Designing an antibody Fv against a Sphingomonas cytochrome c oxidase subunit

The target is from cbb3-type cytochrome c oxidase subunit III of Sphingomonas sp. YR710: MKNKQSPSPSGFHPSREPTHLTPTIMSRKTGWSVPYCSMMLTGARKVPLERAIIIYETTGAKMGPLKDATDAEIAALCHYAHGHSG

The starting Fv, numbered sequentially along each chain, is: VH: EVHLVESGGALVKPGGSLKLSCAASGFDIIRAESSWVRQTPDKRLEWVATINAYGGVTYYPDSVKGQFTISRDNAKNTLYLQMSSLKSEDTAMYYCSISNFILLSYWGQGTSVTVSS VL: DVLMTQTPLSLPVSLGDQASISCKSSQSLLDEDVENDLEWYLQKPGQSPKLLVYKISERASGVPDRFSGSGSGTDFTLKISRVEAEDLGTYYCFQFYLDHGAFGGGTKLEIK

Predicted structure:
């Protein structure tokens, strides 16, 4: 799958996907409180790796330690991050 | 490989209760948003319940709110749908479905519920 | 609850044709506090539905690039640039808005 936010070429059916993650959306997807989600989105609260993985799994957004990772790198990491619980 | 297998569908009389199960394998179900979707005999799809990943917050349409309860047992890796006060309009094939951004989407093969006198 | 109105109900095509399916929501998806979760599913006869497109325009894994989703607000479209036999079946749109989800009524893509 190509970059979700890449602009489409002219003549290909371009779309503007709603790409922002709001505190309300994040709260619905994770079950965390709206204020907690807001603090992570604004940078008022650090996003630890475990939380960043949950955010990616539930919303697709890359935050904290995952900000610059590729989708493939995150998918591999998420499997290994939970391997010991099996 | 992710698999979902629904069970518990049956013929029940109106007013009866039934609990459906969805056994998941190949993936820890807590990591996904899980839903029940039913398909009525006219082939329309109707969402009936969702439980979100990790946090366990549940959502229902007004048509089944107070009648259906979705739940999850992480130790058994199993999703449930408790149905009560069943009516003829609840007759459908019931599918479980899971999704997240790594897996995207998986559906089971369905379990049939018939509510009839 | 959100109502999703899907047209056409039946879409007869020849293989190789372009197909276009419309889905209209009773609720706008441009609320800044709500991410647009518009999805498209294909159900082939005797099978469970399978996800084709999520977030309006993102193709699920393994979905060919002849499928494209677009739209905003209340109006959404799924296009198939060249229909193949494996594309036949019933297409459903789905939206989860705030705390409720709704499917469209379905569009049966079938050979003329």
């Amino acid at each position: 799958m190509k970059n979700k936010q890449s602009p489409s070429p002219s003549g290909f059916h371009p779309s503007r996907e709603p790409t922002h993650l709001t505190p309300t959306i994040m709260s619905r997807k994770t079950g965390w409180s709206v204020p907690y989600c807001s603090m992570m989105l604004t940078g008022a609260r650090k996003v630890p790796l475990e939380r960043a993985i949950i955010i990616y799994e539930t919303t697709g957004a890359k935050m904290g330690p995952l900000k610059d990772a590729t989708d493939a790198e995150i998918a591999a990491l998420c499997h290994y991050a939970h391997g010991h619980s099996g | 490989e992710v698999h979902l297998v629904e069970s518990g569908g049956a013929l029940v009389k109106p007013g009866g209760s039934l609990k459906l199960s969805c056994a998941a394998s190949g993936f820890d179900i807590i990591r996904a948003e899980s839903s029940w979707v039913r398909q009525t005999p006219d082939k329309r799809l109707e969402w009936v319940a969702t439980i979100n990943a990790y946090g366990g917050v549940t959502y229902y349409p007004d048509s089944v709110k107070g009648q259906f309860t979705i739940s999850r047992d992480n130790a058994k890796n199993t999703l449930y749908l408790q149905m009560s006060s069943l009516k003829s309009e609840d007759t459908a094939m019931y599918y479980c479905s899971i999704s997240n951004f790594i897996l995207l989407s998986y559906w089971g093969q369905g379990t049939s519920v018939t509510v009839s006198s | 609850d959100v109502l999703m109105t899907q047209t056409p109900l039946s879409l007869p095509v020849s293989l190789g044709d372009q197909a276009s399916i419309s889905c209209k929501s009773s609720q706008s998806l441009l609320d800044e506090d709500v991410e647009n979760d518009l999805e498209w599913y294909l159900q082939k006869p005797g099978q469970s539905p399978k996800l084709l497109v999520y977030k309006i325009s993102e193709r699920a894994s393994g979905v060919p690039d002849r499928f494209s989703g677009s739209g905003s607000g209340t109006d959404f479209t799924l296009k198939i640039s060249r229909v193949e036999a494996e594309d036949l079946g019933t297409y459903y749109c789905f939206q989860f808005y705030l705390d409720h989800g709704a499917f469209g009524g379905g569009t049966k893509l079938e050979i003329k």

All structures and binding effects here are predicted by computation, and none is measured.

1. Would VL E35->Q with VL L98->A hurt the starting design's grip? Prediction: No, binding should hold steady. VL E35 rests against target I25 and VL L98 grazes target R28, while neither replacement keeps a contact. The pose shifts and VH F101 reaches target S15 and R16, which may compensate.

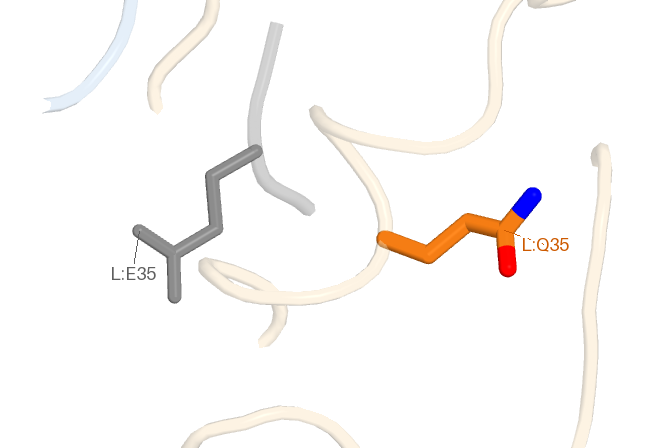
VL E35->Q is shown with no target residue close enough to draw; throughout, old side chains are gray, new ones orange and target residues blue. Each close-up shows one of several predicted models, with close polar atoms joined by dashes; the text goes by what most predictions agree on, which may be fewer bonds.

2. Is VH Y54->D favourable or unfavourable for binding? Prediction: Strongly unfavourable. This CDR-H2 tyrosine packs against target I54 and T58 and hydrogen bonds to target E57. With aspartate, no reliable pose emerges. Losing the ring and placing a negative charge near a glutamate could both contribute.

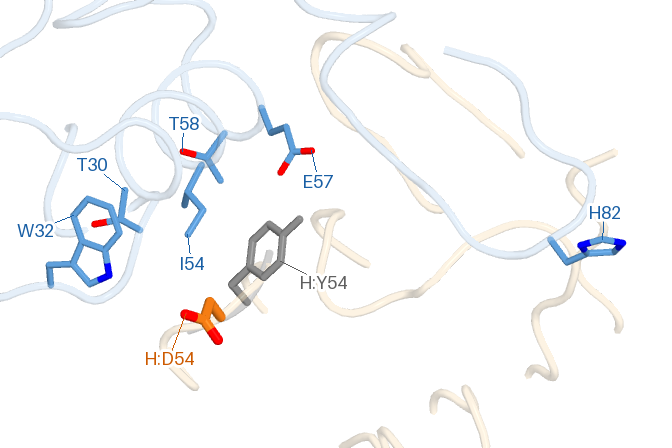
VH Y54->D is shown with target residues including I54, E57 and T58.

3. What is the expected outcome of VH Y59->G with VL F96->I? Prediction: Probably unchanged binding. VH Y59 lies against target R28, a contact glycine gives up, and VL position 96 has no lasting contact with either side chain. Both rings seem dispensable at this stage.

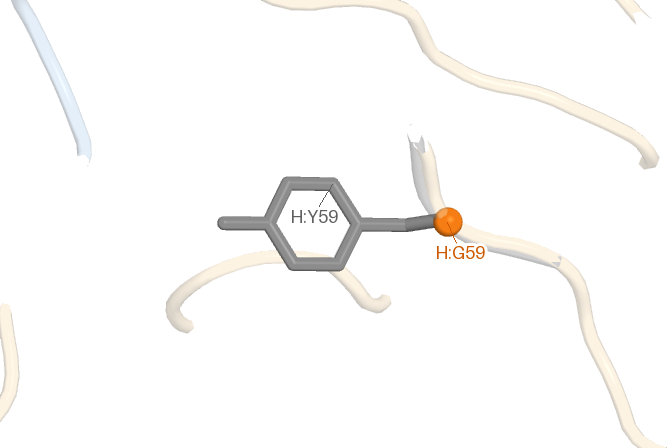
VH Y59->G is shown with no target residue in range.

4. Would VH Y54->P, VH F101->N and VL D37->G together be a gain or a loss? Prediction: A loss. In CDR-H3, F101 covers target E57 through G60 and forms a backbone-to-backbone hydrogen bond with target E57, whereas VL D37 only brushes target K29. The new pose is uncertain. Removing both aromatic rings is a plausible cause, though the mutations cannot be separated.

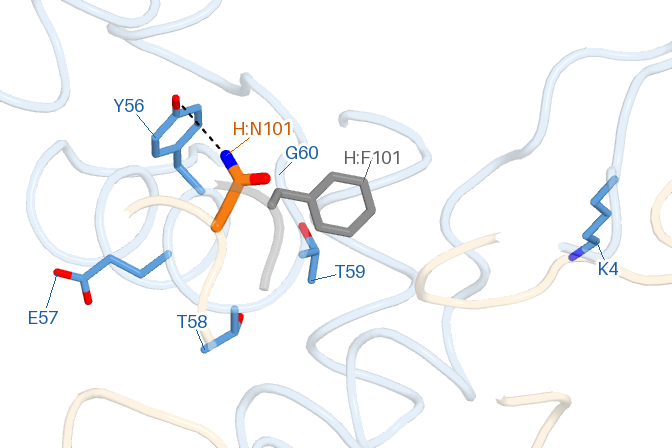
VH F101->N is shown with target K4 and Y56 through G60.

5. Following VH N52->W and VH G55->K, how does the binder compare with the current lead? Prediction: It binds worse. Tryptophan trades the asparagine's hydrogen bond to the target R28 backbone for packing on target P14, R28 and K29. Lysine leans on target G31, which glycine scarcely reaches. The added bulk may not repay the lost bond.

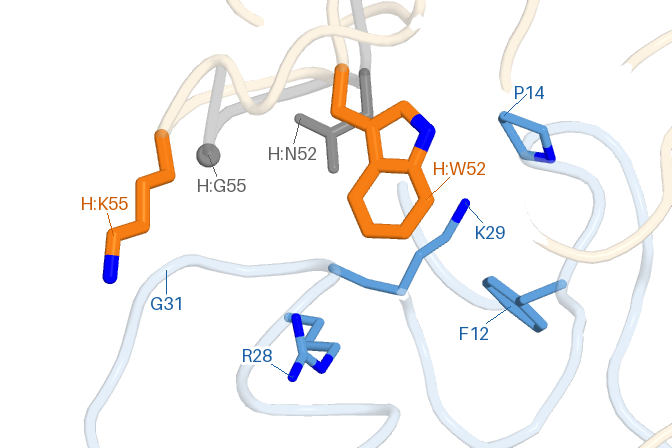
VH N52->W and G55->K are shown with target F12, P14, R28, K29 and G31.

6. Would VH F101->L with VL E35->D hurt the binder's grip? Prediction: Yes, it would weaken binding. No dependable pose shows whether the old contacts with target E57 through G60 and I25 survive. Leucine may be a poor substitute for a broad, flat ring, but the shorter VL acid could share the blame.

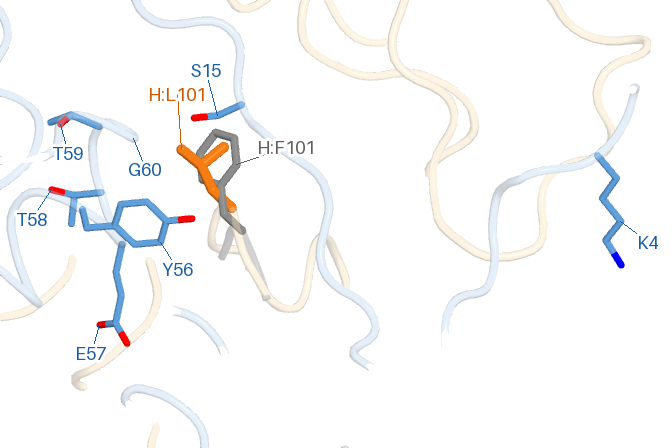
VH F101->L is shown with target residues including Y56 through G60.

7. Is VL R59->Y favourable or unfavourable? Prediction: Neither; it looks neutral. This CDR-L2 position makes no steady target contact as arginine or tyrosine, which probably explains the tolerance.

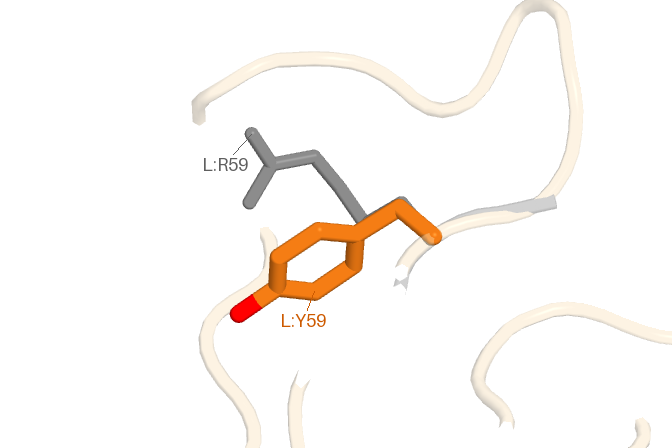
VL R59->Y is shown with no target residue nearby.

8. What is the expected outcome of VH D28->E? Prediction: Probably improved binding, making this the current lead. Neither acid at this CDR-H1 position holds a steady contact. The pose shifts and VL D33 gains a hydrogen bond to target T22, but the local contacts do not explain the improvement.

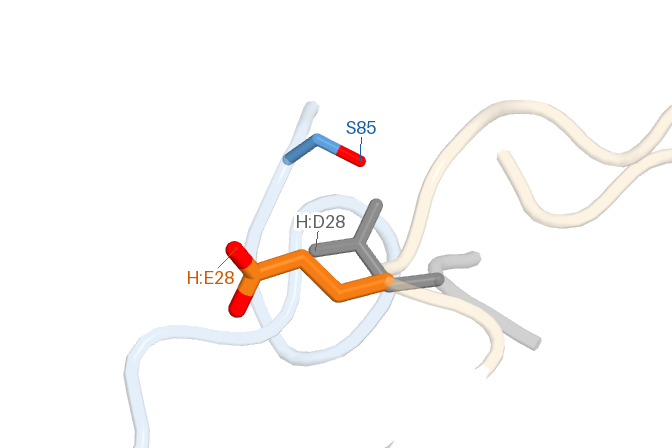
VH D28->E is shown with target S85.

9. Would VH G55->S with VL A60->F be a gain or a loss? Prediction: A gain, and both mutations are carried forward. Where glycine hardly touches the target, serine hydrogen bonds to the target T30 backbone and packs on target G31. VL position 60 stays out of contact. Target R28 gains a salt bridge from VH E33 and a hydrogen bond from VH N52, although some packing on target E57 and T58 is lost. Serine is the likelier contributor, but it is not tested alone.

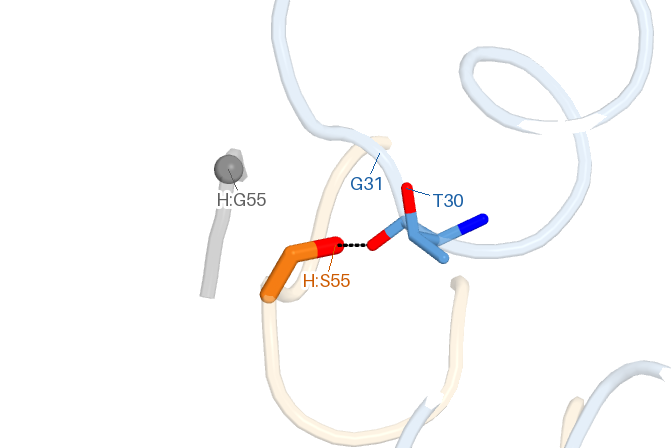
VH G55->S is shown with target T30 and G31.

10. Following VH S55->R and VH Y59->D, how does the binder compare with the current lead? Prediction: It binds far worse. Arginine still touches target G31 but forfeits the bond to target T30, aspartate loses the tyrosine's contact with target R28, and the binder sits differently. Since glycine at VH 59 is tolerated in design 3, the bulky arginine or the new negative charge is more suspect than the missing ring.

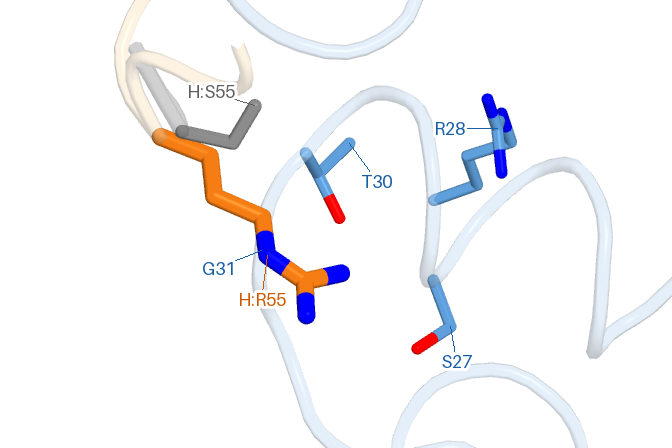
VH S55->R is shown with target S27, R28, T30 and G31.

11. Would VH L104->P with VL E35->D hurt the binder's grip? Prediction: Yes, it would weaken binding. Proline abandons the leucine's packing on target G11, H13 and R16. VL E35 by now forms a salt bridge with target K29 and a hydrogen bond to target T19, while aspartate meets only target P7 in a different pose. The acid may be too short, or proline may distort CDR-H3.

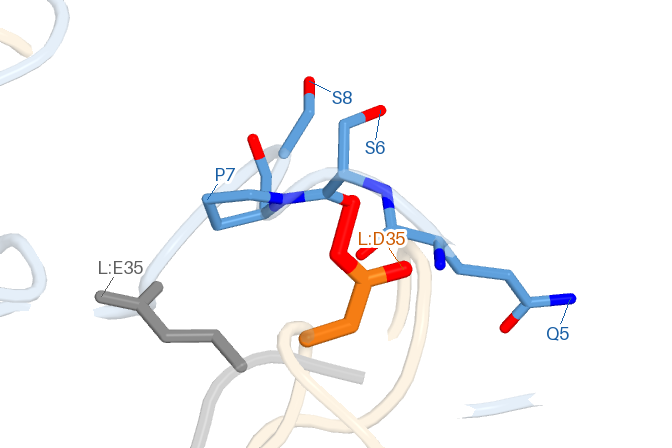
VL E35->D is shown with target Q5, S6, P7 and S8.

12. Is the combination of VH L104->G, VL Y54->Q and VL L98->G favourable or unfavourable? Prediction: Favourable, and it becomes the current lead. VH 104 again loses its contacts, so that packing alone is unlikely to explain design 11. Framework position VL 54 stops skimming target H13 and R16, and VL 98 still just reaches target R28. Meanwhile, VH N100 hydrogen bonds to target E57, VH Y54 packs against it, and VH Y59 bonds to the target R28 backbone. Smaller side chains may let the binder settle, though no single mutation can be credited.

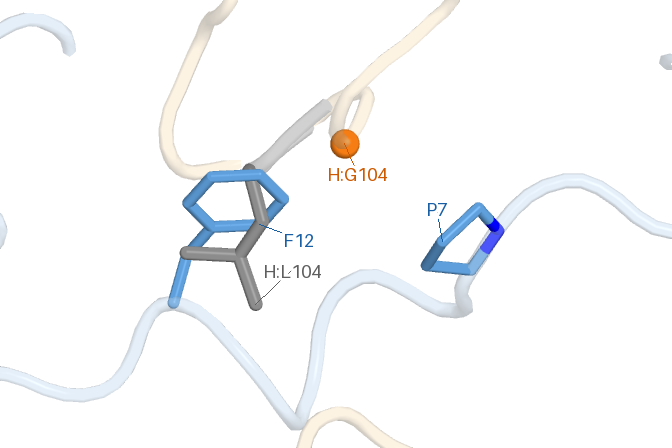
VH L104->G is shown with target P7 and F12.

13. What is the expected outcome of VH R31->Q, VH S55->F and VL F60->L? Prediction: Probably greatly diminished binding. Glutamine hydrogen bonds to target E57 and packs on target H82, but lacks the arginine's salt bridge to the former and hydrogen bond to the latter. Phenylalanine covers target T30 and G31 without serine's bond, and leucine merely grazes target S10. Target R28 also loses its salt bridge to VH E33 and a bond to VH N52. These polar losses probably add up.

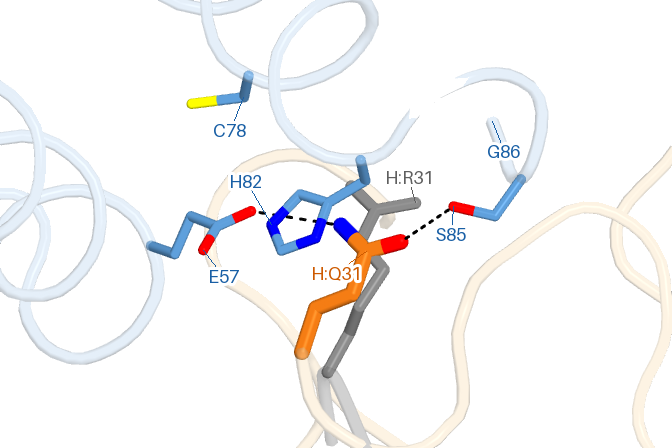
VH R31->Q is shown with target residues including E57, C78 and H82.

14. Would VH S105->T with VL F60->R be a gain or a loss? Prediction: Neither one, so the current lead stays. Neither position holds the target before or after, and new backbone hydrogen bonds from VH N100 and F101 to target R16 bring no clear benefit. The ring at VL 60 appears replaceable.

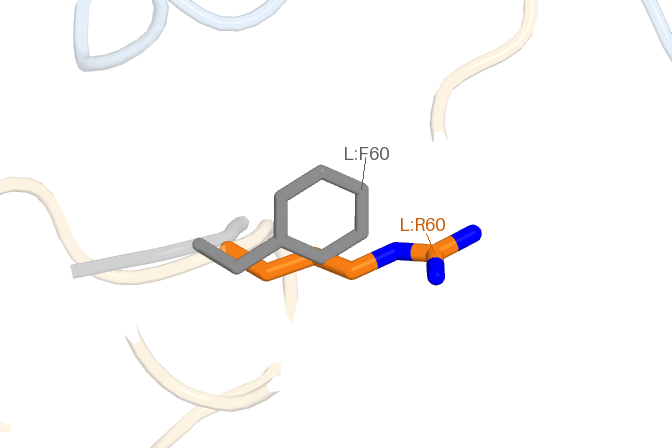
VL F60->R is shown with no target residue close enough to draw.

15. Following VH R31->G and VL F60->K, how does the binder compare with the current lead? Prediction: It binds worse. Glycine barely reaches target E57, giving up the salt bridge and the contacts with target H82, and target R28 again loses polar partners. Lysine, like the phenylalanine before it, stays out of contact. Since design 14 tolerates a positive charge at VL 60, losing VH R31 is the likelier cause.

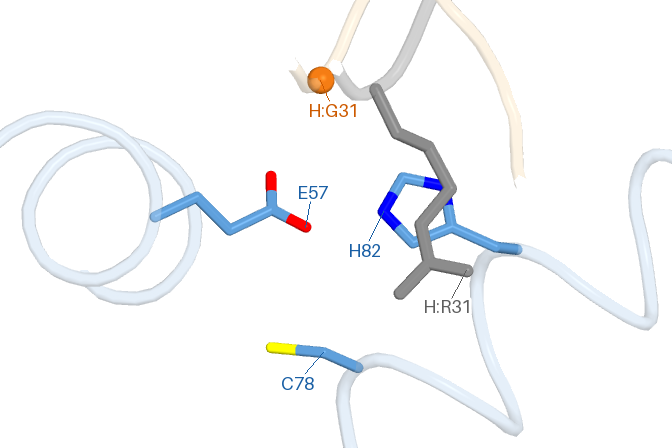
VH R31->G is shown with target E57, C78 and H82.

Design 12 is the best overall, with a confidently modelled interface and much better predicted binding than the start. It carries VH D28->E, G55->S and L104->G, and VL Y54->Q, A60->F and L98->G.

Its sequences are: VH: EVHLVESGGALVKPGGSLKLSCAASGFEIIRAESSWVRQTPDKRLEWVATINAYSGVTYYPDSVKGQFTISRDNAKNTLYLQMSSLKSEDTAMYYCSISNFILGSYWGQGTSVTVSS VL: DVLMTQTPLSLPVSLGDQASISCKSSQSLLDEDVENDLEWYLQKPGQSPKLLVQKISERFSGVPDRFSGSGSGTDFTLKISRVEAEDLGTYYCFQFYGDHGAFGGGTKLEIK

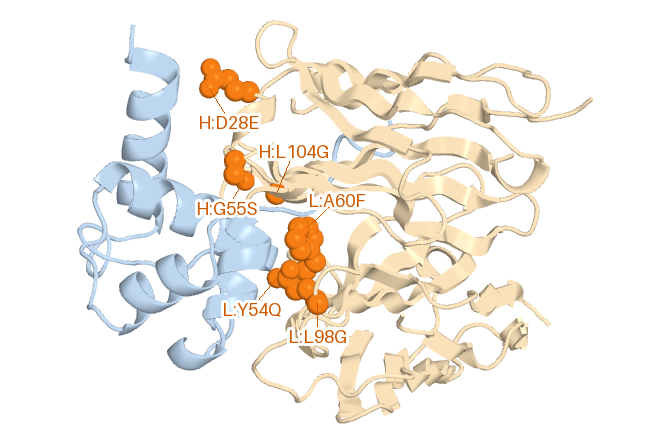
The final complex shows the target in pale blue, the binder in pale orange and side chains that differ from the start as orange spheres.

What does this target want from a binder? Around its helical E57, the predictions favor a positive charge at VH 31, a hydrogen-bonding partner such as VH N100, and aromatic rings at VH 54 and 101. Beside them, hydrophobic VH I102 packs on target Y56, A75 and C78, while VH E28, R31 and Y54 all hydrogen bond to target H82 in the final model.

At target R28 through G31, the predictions favor acids and compact polar groups: VH E33 and VL E35 for salt bridges, and VH N52 and S55 for backbone hydrogen bonds. Small residues are accommodated at VH 104 and VL 98, and VL 59 and 60 look permissive.

Aspartate at VH 54 is the clearest thing to avoid. With less certainty, because they come in combinations, the predictions also disfavor replacing VH R31 or F101, adding bulk at VH 52 or 55, and placing aspartate at VH 59 or VL 35, or proline at VH 54 or 104.